# Editing a minibinder against Mini-ribonuclease 3

The target was Mini-ribonuclease 3 from Eubacteriales, a small member of the RNase III family of RNA-processing enzymes.

Target sequence: MNNQDCSAAVYAYVGDAVLEVYIREKLASSGISDTGTLSAMAQKLVCAEAQSLRLENILPLLSDEETTVYRLGRNHKTKTTPKHSTPGQYHRATGFEAVFGWLHLSGKTERARELFSAAYSDI

The starting design was a 77-residue helical minibinder: SGLKKIRKMARDFLNFVEEKGLLTKKEVDEHFEKLMKKYEKIAKESGGDEDSLSKDDFDELEFDLSAIRDEAIIRNQ

Here is the predicted structure of the unmutated complex.
Amino acid sequence: MNNQDCSAAVYAYVGDAVLEVYIREKLASSGISDTGTLSAMAQKLVCAEAQSLRLENILPLLSDEETTVYRLGRNHKTKTTPKHSTPGQYHRATGFEAVFGWLHLSGKTERARELFSAAYSDI
Amino acid sequence: SGLKKIRKMARDFLNFVEEKGLLTKKEVDEHFEKLMKKYEKIAKESGGDEDSLSKDDFDELEFDLSAIRDEAIIRNQ
């Protein structure tokens, strides 16, 4: 049994942290050393609007299994939507996070980093 | 009116998706009819008035449209 039994919400919960680490690693390699600047840059990249935008770069690249996980995260019902995103953005961001969380929990780290590089290829 | 706004929002979005080549005209019409049926029912149930739609209903439409676009992208990969 692997982590495929986890709910979509749990995948997104883990995926939030996975993406934070990857984003911070990317920014740390940029040559910028001021941590206040790095933190501000990271915040702009982890928000639902940014994740929804980055999803566009990888949605056509997802495997059938990854697409199923994306749908589970995107379609997960919630009682609240963040003030600074549309429902579509928030739900797409949740699906995006769920994919990364699922890949991480399944031990598919190389694939997760491959998708991250594709999603964030312009930075 | 609320339903008029729903209709315009749905039609504009679906036409844009068609313009991108992700949906055919027939598919746009099918999605549009299905969505209008849904929101006409919601309006009727919310007070029996076509103008009884809330902000939450418009938010749900935006989610529905976004999901339709996602599925069109996934289908075309």
């Amino acid at each position: 049994m692997n982590n495929q039994d986890c709910s979509a919400a749990v995948y997104a919960y883990v995926g939030d942290a996975v993406l934070e680490v990857y984003i911070r690693e990317k920014l740390a390699s940029s040559g910028i050393s001021d941590t206040g600047t790095l933190s501000a840059m990271a915040q702009k990249l982890v928000c639902a609007e940014a994740q929804s935008l980055r999803l566009e770069n990888i949605l056509p690249l997802l495997s059938d299994e990854e697409t199923t996980v994306y749908r589970l995260g995107r379609n997960h019902k919630t009682k609240t939507t963040p003030k600074h995103s549309t429902p579509g953005q928030y739900h797409r961001a949740t699906g995006f996070e769920a994919v990364f969380g699922w890949l991480h929990l399944s031990g598919k780290t190389e694939r997760a980093r491959e998708l991250f590089s594709a999603a964030y290829s312009d930075i | 009116s609320g339903l008029k706004k729903i209709r315009k929002m749905a039609r504009d979005f679906l036409n844009f998706v068609e313009e991108k080549g992700l949906l055919t005209k027939k598919e746009v019409d099918e999605h549009f009819e299905k969505l209008m049926k849904k929101y006409e029912k919601i309006a009727k149930e919310s007070g029996g008035d076509e103008d009884s739609l809330s902000k939450d209903d418009f938010d749900e439409l935006e989610f529905d449209l976004s999901a339709i676009r996602d599925e069109a992208i996934i289908r075309n990969q």

The site on the target was mostly helical. Thr86, Pro87 and Gly88 lay at one end, near His91. The middle was basic, with Arg71, Arg74 and Arg92 around Tyr70, while at the other end Leu59 and Pro60 offered a nonpolar patch beside Glu56. The binder laid its third helix across this surface, and edited positions belonged to that helix unless noted.

Nothing was measured experimentally: all structures and binding effects were computational predictions. At each step a script edited the best design so far, and the variant was discarded unless it was predicted to do better.

## Along the binder's third helix

The first step was Glu62Ile/Arg69Met/Glu71Ile. Binder Glu62 had hydrogen-bonded to target Thr86 and the Gly88 backbone, while Arg69 had formed a salt bridge with target Glu56, and Glu71 with target Arg71 and Arg74. Predicted affinity diminished sharply versus the starting design, and the variant could not be placed reliably on the target. Three nonpolar side chains presumably could not stand in for those polar links.

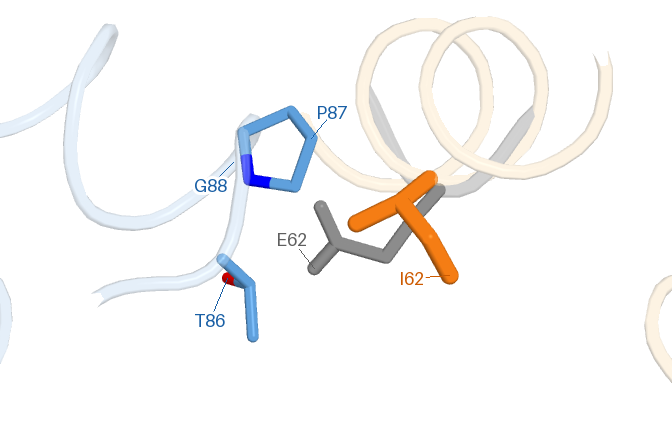
Glu62Ile overlaid on the earlier pose, with the old side chain gray, the new one orange, and target Thr86, Pro87 and Gly88 blue. Only one of the repeated predictions is pictured each time, with dashes for its possible hydrogen bonds; a bond that most other predictions lack is treated as absent in the text.

Ser66Ala/Ala67Val changed two small binder residues: Ser66 had only grazed target Gly88 and Arg92, and Ala67 had hardly reached target Arg74. The predicted outcome was a gain of affinity, and both edits were carried forward. Ala66 remained in light contact, but Val67 now rested against target Arg74, and binder Glu62 settled onto target Thr86. Valine's extra carbons may have filled a gap, although neither edit was tested alone. The gain came despite binder Asp70 now lying near the like-charged target Glu56.

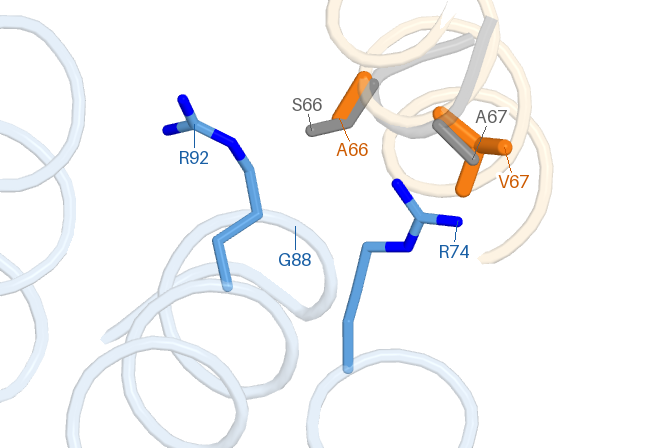
Ser66Ala/Ala67Val with target Arg74, Gly88 and Arg92.

Next came Asp70Tyr/Glu71Arg/Ile73Val. Binder Asp70 had hydrogen-bonded to target Tyr70 and paired with target Arg74 and Arg92. Glu71 had held its two salt bridges, and Ile73 had leaned on target Leu59. The variant's computed affinity sank far below that of the best design so far, with no dependable pose. Removing two acids and facing the target's arginines with another arginine likely turned attraction into repulsion.

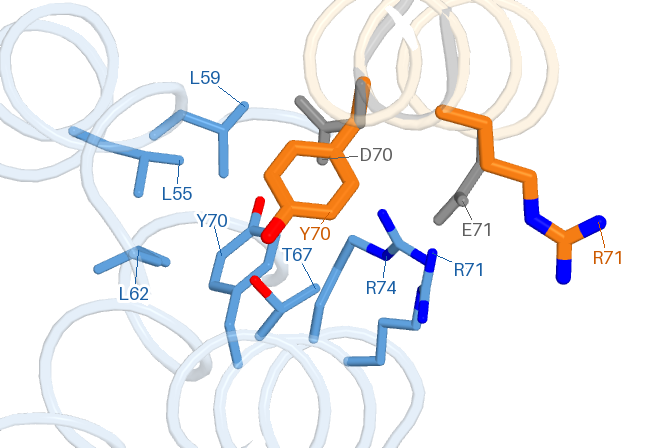
Asp70Tyr/Glu71Arg overlaid on the earlier pose, near target Leu59, Tyr70, Arg71 and Arg74.

Glu62Phe/Arg69Phe/Asp70Ser replaced the binder's partners for target Thr86 and Gly88, for target Glu56, and for target Tyr70, Arg74 and Arg92, respectively. The combination was predicted to impair binding severely, and its placement was uncertain. Phenylalanine rings cannot form those polar links and serine carries no charge, which plausibly left the helix poorly anchored.

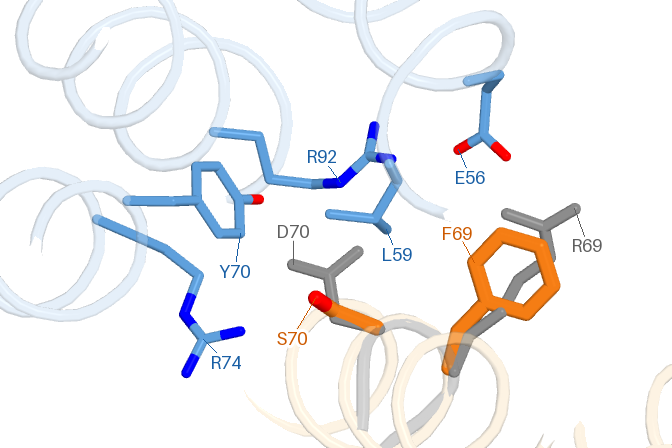
Arg69Phe/Asp70Ser overlaid on the earlier pose, near target Glu56, Tyr70, Arg74 and Arg92.

Glu62Asp/Asp70Asn shortened the binder acid at target Thr86 and neutralized the one between target Arg74 and Arg92. For modelled binding, the pair was very harmful, and no trustworthy complex emerged. Asparagine keeps roughly the shape of aspartate, so the missing charge was a likely cause, though this step alone could not separate the edits.

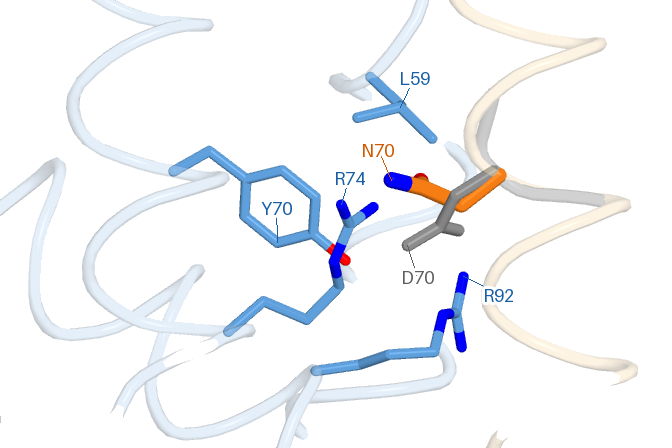
Asp70Asn overlaid on the earlier pose, near target Leu59, Tyr70, Arg74 and Arg92.

## From target Pro87 to target Leu59

Asp59Ile/Phe63Tyr altered two binder residues that had lain against target Pro87, with Phe63 also meeting target His91. Predicted affinity fell steeply versus the best design so far. Ile59 still touched the proline, whereas Tyr63 kept only the histidine. The added hydroxyl may have shifted the ring, but so small a change in contacts did not fully explain the loss.

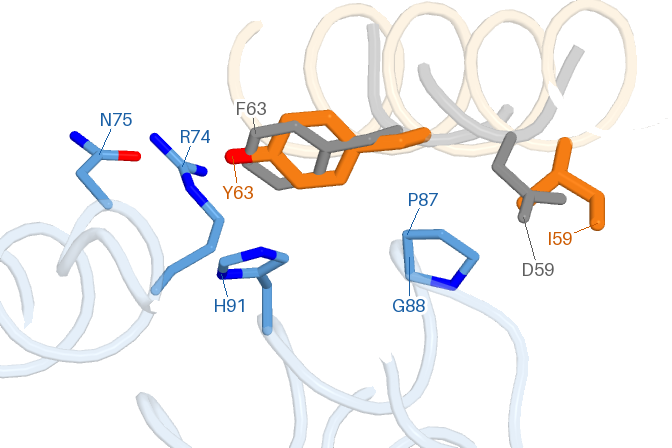
Asp59Ile/Phe63Tyr with target Arg74, Asn75, Pro87 and His91.

The following step was Val67Trp/Asp70Gln/Ile74Lys. Binder Val67 and Asp70 had both engaged target Arg74, and Ile74 had covered target Leu59 and Thr67. The predicted outcome was a large loss of affinity, without a reliable pose. The bulky indole, the lost negative charge and a lysine facing a nonpolar patch could each have contributed.

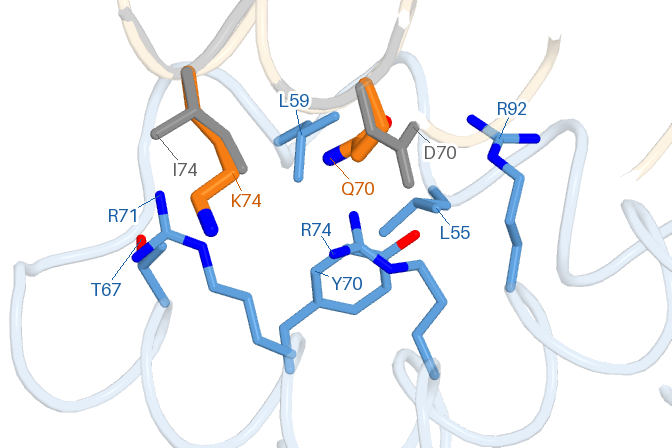
Asp70Gln/Ile74Lys overlaid on the earlier pose, near target Leu59, Thr67, Arg74 and Arg92.

Asp59Trp/Glu71Thr/Ile74Leu changed the binder's contact with target Pro87, its bridges to target Arg71 and Arg74, and its packing against target Leu59 and Thr67. This variant's expected affinity dropped far below that of the best design so far, and its position was unresolved. Threonine could not have kept the salt bridges, and the altered shapes at both ends may have added to the cost.

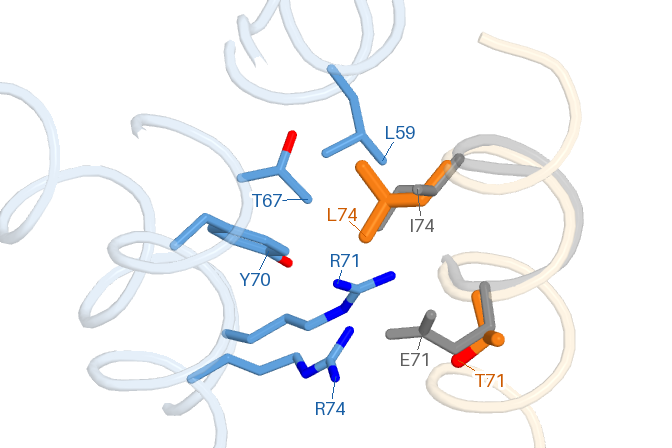
Glu71Thr/Ile74Leu overlaid on the earlier pose, near target Leu59, Thr67, Arg71 and Arg74.

In Asp56Glu/Glu62Asp/Arg75Glu, only binder Glu62 had made lasting contact, with target Thr86 and Gly88. The edits were predicted to improve binding, and all three were kept. Asp62 preserved both hydrogen bonds and packed against target Pro87 instead of Thr86, while binder Ala66 closed onto target Gly88 and Arg92. The shorter acid may have let the helix sit nearer, and Arg75Glu may have suited the basic site from a distance. Since Glu62Asp was tolerated here, Asp70Asn became the likelier cause of that earlier pair's loss.

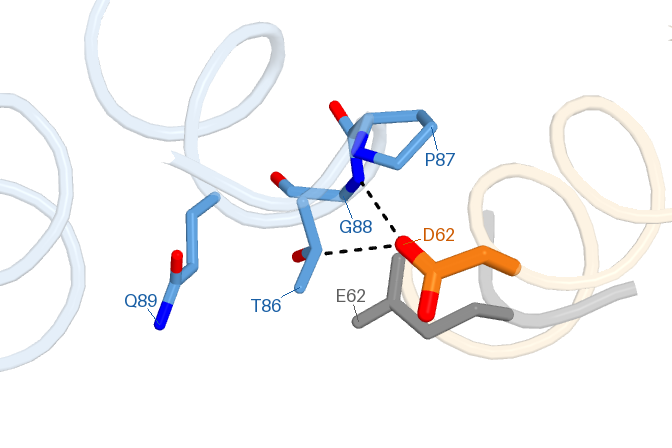
Glu62Asp with target Thr86, Pro87, Gly88 and Gln89.

## Target Glu56 and the neighbouring arginines

Val67Thr/Arg69His/Ile73Phe came next. Binder Val67 had rested on target Arg74, Arg69 had paired with target Glu56, and Ile73 had spanned target Glu56, Leu59 and Pro60. Computed affinity diminished greatly versus the best design so far. Thr67 and His69 scarcely reached the target, and Phe73 missed target Pro60. Looser packing along the helix apparently outweighed a new contact between binder Asp70 and target Arg92.

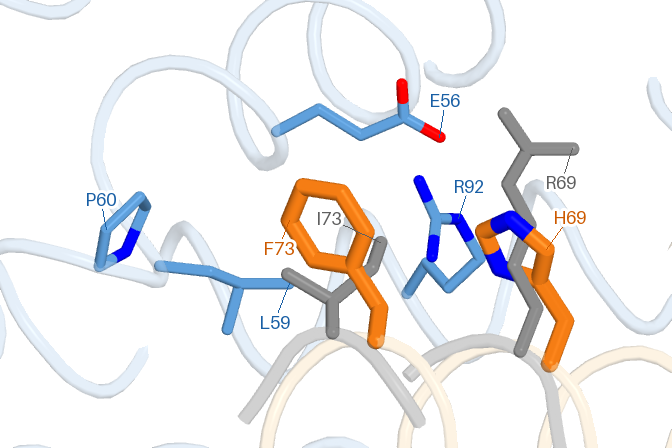
Arg69His/Ile73Phe with target Glu56, Leu59, Pro60 and Arg92.

Asp62Glu/Asp70Ser/Glu71Ile restored the longer binder acid beside target Thr86 and replaced both acids that had paired with the target's arginines. The prediction was a heavy loss of affinity, with no credible pose. Glu62 had been compatible with earlier poses, so the uncompensated arginines were the more plausible explanation.

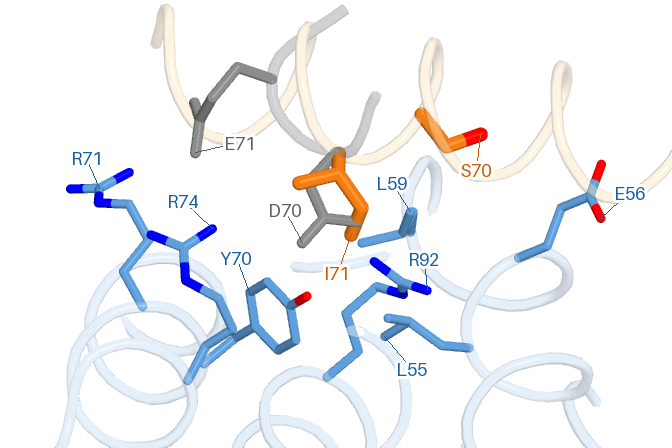
Asp70Ser/Glu71Ile with target Tyr70, Arg71, Arg74 and Arg92.

Gly2Ser/Lys20Arg/Arg69Leu reached into the binder's first helix, where neither Gly2 nor Lys20 had steadily touched the target. Binder Arg69 had bridged to target Glu56 while sitting close to target Arg92. For predicted binding, the set was beneficial, and it was carried forward. Leu69 only brushed those two residues, and Arg20 took over the salt bridge to target Glu56. This probably kept the attraction while relieving repulsion between arginines, though no single edit could be credited.

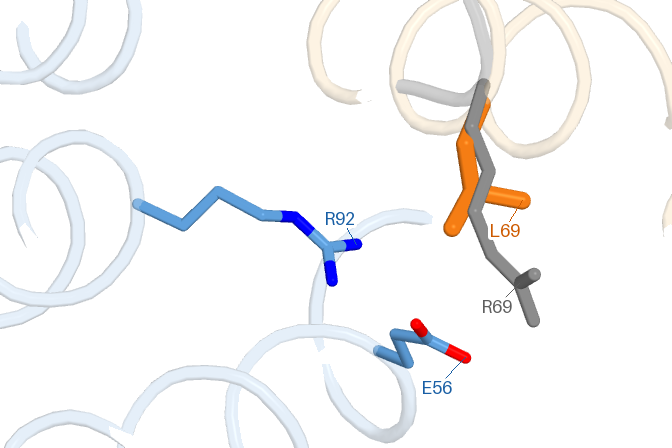
Arg69Leu with target Glu56 and Arg92.

Leu69Phe/Glu71Arg/Ile74Leu changed that lightly engaged leucine, the binder acid at target Arg71 and Arg74, and the isoleucine on target Leu59. The variant's modelled affinity sank far below that of the best design so far. Phe69 met target Arg92 and Leu74 stayed on target Leu59, but the new arginine found no stable partner, probably because it was repelled. The binder also seemed to shift: its Met9 and Phe13 reached target Pro87, its Asp59 and Asp62 left that proline, and the hydrogen bond to target Thr86 broke.

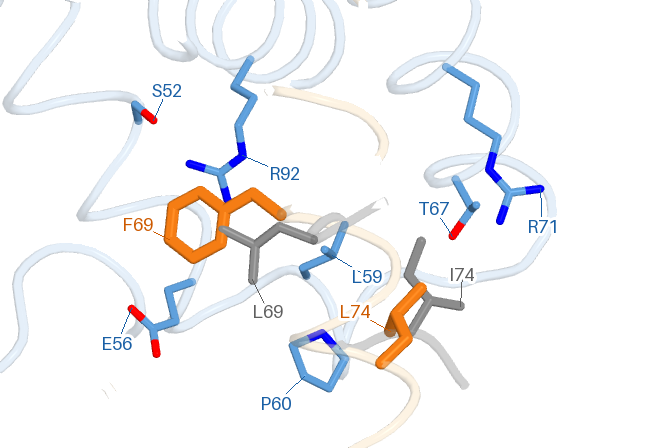
Leu69Phe/Ile74Leu with target Glu56, Leu59, Thr67 and Arg92.

Before Asp59Asn/Asp70Glu/Ile73Gly, binder Asp59 had touched target Pro87, Asp70 had linked target Tyr70, Arg74 and Arg92, and Ile73 had covered the patch around target Leu59. The edits were expected to impair binding badly, and no pose could be trusted. Glutamate kept the charge but may have been too long, while glycine removed a packing side chain and tends to destabilize helices.

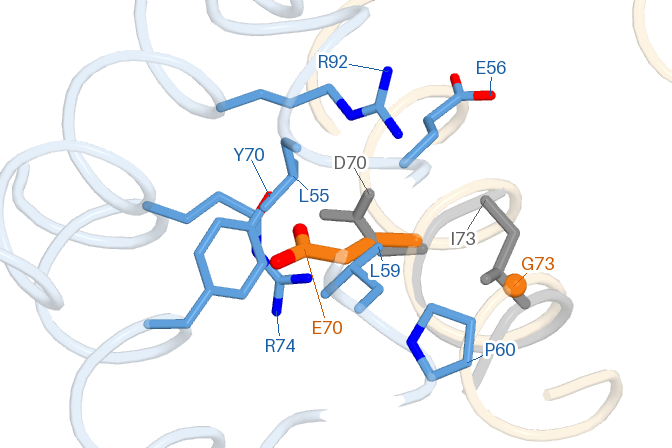
Asp70Glu/Ile73Gly overlaid on the earlier pose, near target Leu59, Pro60, Arg74 and Arg92.

## Packing around target His91, Gly88 and Pro60

In Asp49Gly/Phe63His/Glu75Asn, binder Phe63 had nestled among target Arg74, Asn75 and His91, whereas Glu75 and the loop residue Asp49 had made no lasting contact. For computed binding, the combination was very harmful. His63 gained a hydrogen bond to target His91 and still packed against it and Arg74, but lost target Asn75. The smaller, more polar ring may have fitted less well, and removing two acids may have weakened attraction to the basic site.

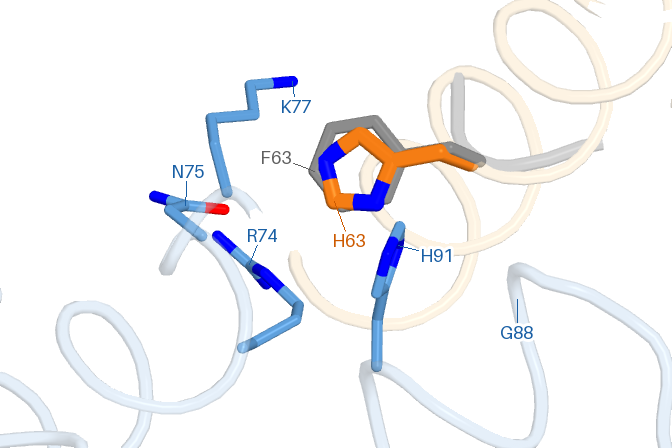
Phe63His with target Arg74, Asn75 and His91.

Phe63Tyr/Glu71Gly edited the same ring, along with the binder acid at target Arg71 and Arg74. Predicted affinity declined sharply versus the best design so far. Tyr63 hydrogen-bonded to target Asn75 but packed only against target His91, and Gly71 held nothing steadily. The new hydrogen bond apparently could not repay the lost packing and salt bridges.

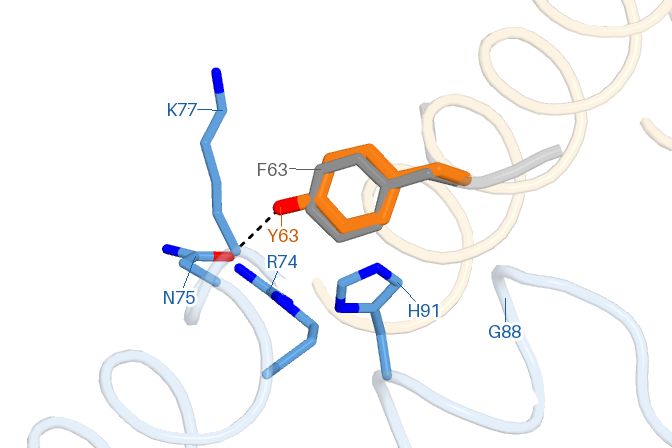
Phe63Tyr with target Arg74, Asn75 and His91.

Ala66Thr/Val67Tyr/Leu69Phe enlarged three binder residues. Ala66 had sat against target Gly88 and Arg92, Val67 against target Arg74, and Leu69 loosely by target Glu56 and Arg92. The predicted outcome was a large loss of affinity. All three new side chains packed against those same partners. Elsewhere, binder Ile73 lost target Glu56, while binder Asp70 and Ile74 gained packing against target Arg92 and Thr67. Crowding was possible, but the contacts did not explain the result.

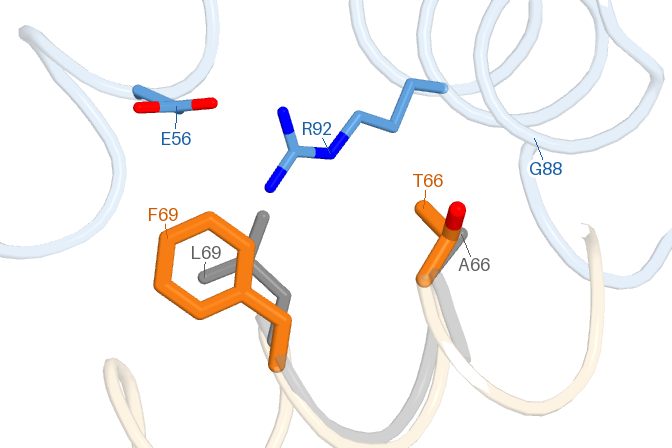
Ala66Thr/Leu69Phe with target Glu56, Gly88 and Arg92.

Glu71Val/Ile73Val replaced the binder acid at target Arg71 and Arg74 and trimmed the side chain over target Glu56, Leu59 and Pro60. The variant's expected affinity fell far below that of the best design so far, and it had no reliable pose. Lost salt bridges were a likely cause, consistent with every other replacement of Glu71, and the shorter Val73 may also have packed less well.

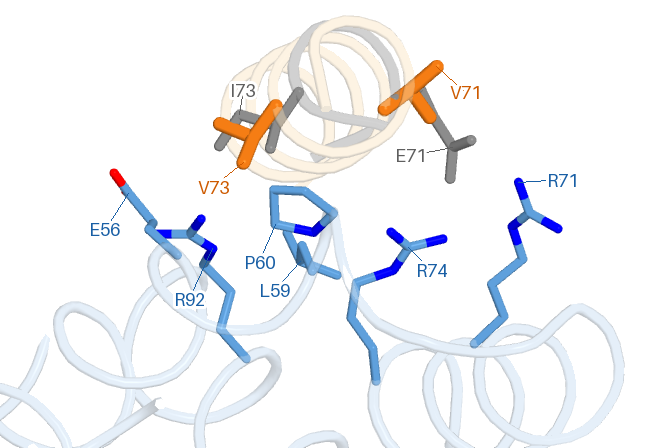
Glu71Val/Ile73Val overlaid on the earlier pose, near target Leu59, Pro60, Arg71 and Arg74.

## The interface as a whole

The best design overall carried Gly2Ser/Lys20Arg/Asp56Glu/Glu62Asp/Ser66Ala/Ala67Val/Arg69Leu/Arg75Glu. It was predicted to bind far better than the start, with a confidently modelled interface.

Final sequence: SSLKKIRKMARDFLNFVEERGLLTKKEVDEHFEKLMKKYEKIAKESGGDEDSLSKEDFDELDFDLAVILDEAIIENQ

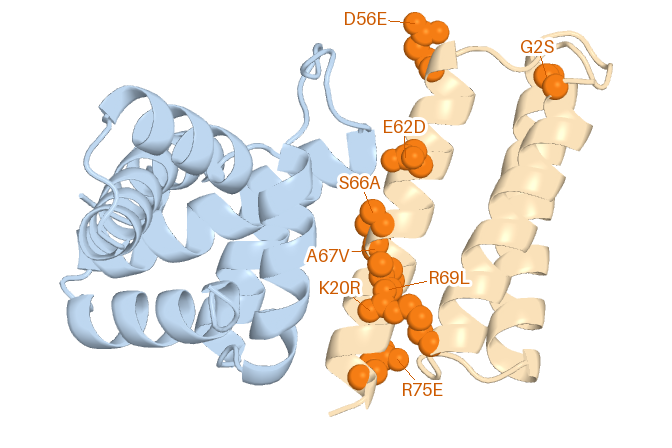
The final complex, with the target pale blue, the binder pale orange and the side chains that differ from the start as orange spheres.

The predictions favored a binder helix that presented acids to the target's arginines: Asp70 for target Arg74, Arg92 and Tyr70, and Glu71 for target Arg71 and Arg74. Every variant that replaced either did far worse, although always alongside other edits. A further acid at binder position 62, aspartate in the best design, held target Thr86 and the Gly88 backbone, next to binder Asp59 on target Pro87.

Around these anchors, the predictions favored closely fitted nonpolar side chains: Phe63 by target His91, a small Ala66 over target Gly88, Val67 on target Arg74, and Ile73 and Ile74 on target Leu59. The best design reached target Glu56 with Arg20 from the first helix, leaving a neutral Leu69 near target Arg92. The computed results argued against combinations that removed the central acids, faced the arginines with positive charge, made the ring at position 63 more polar, resized Ile73, or put aromatic bulk at positions 67 and 69.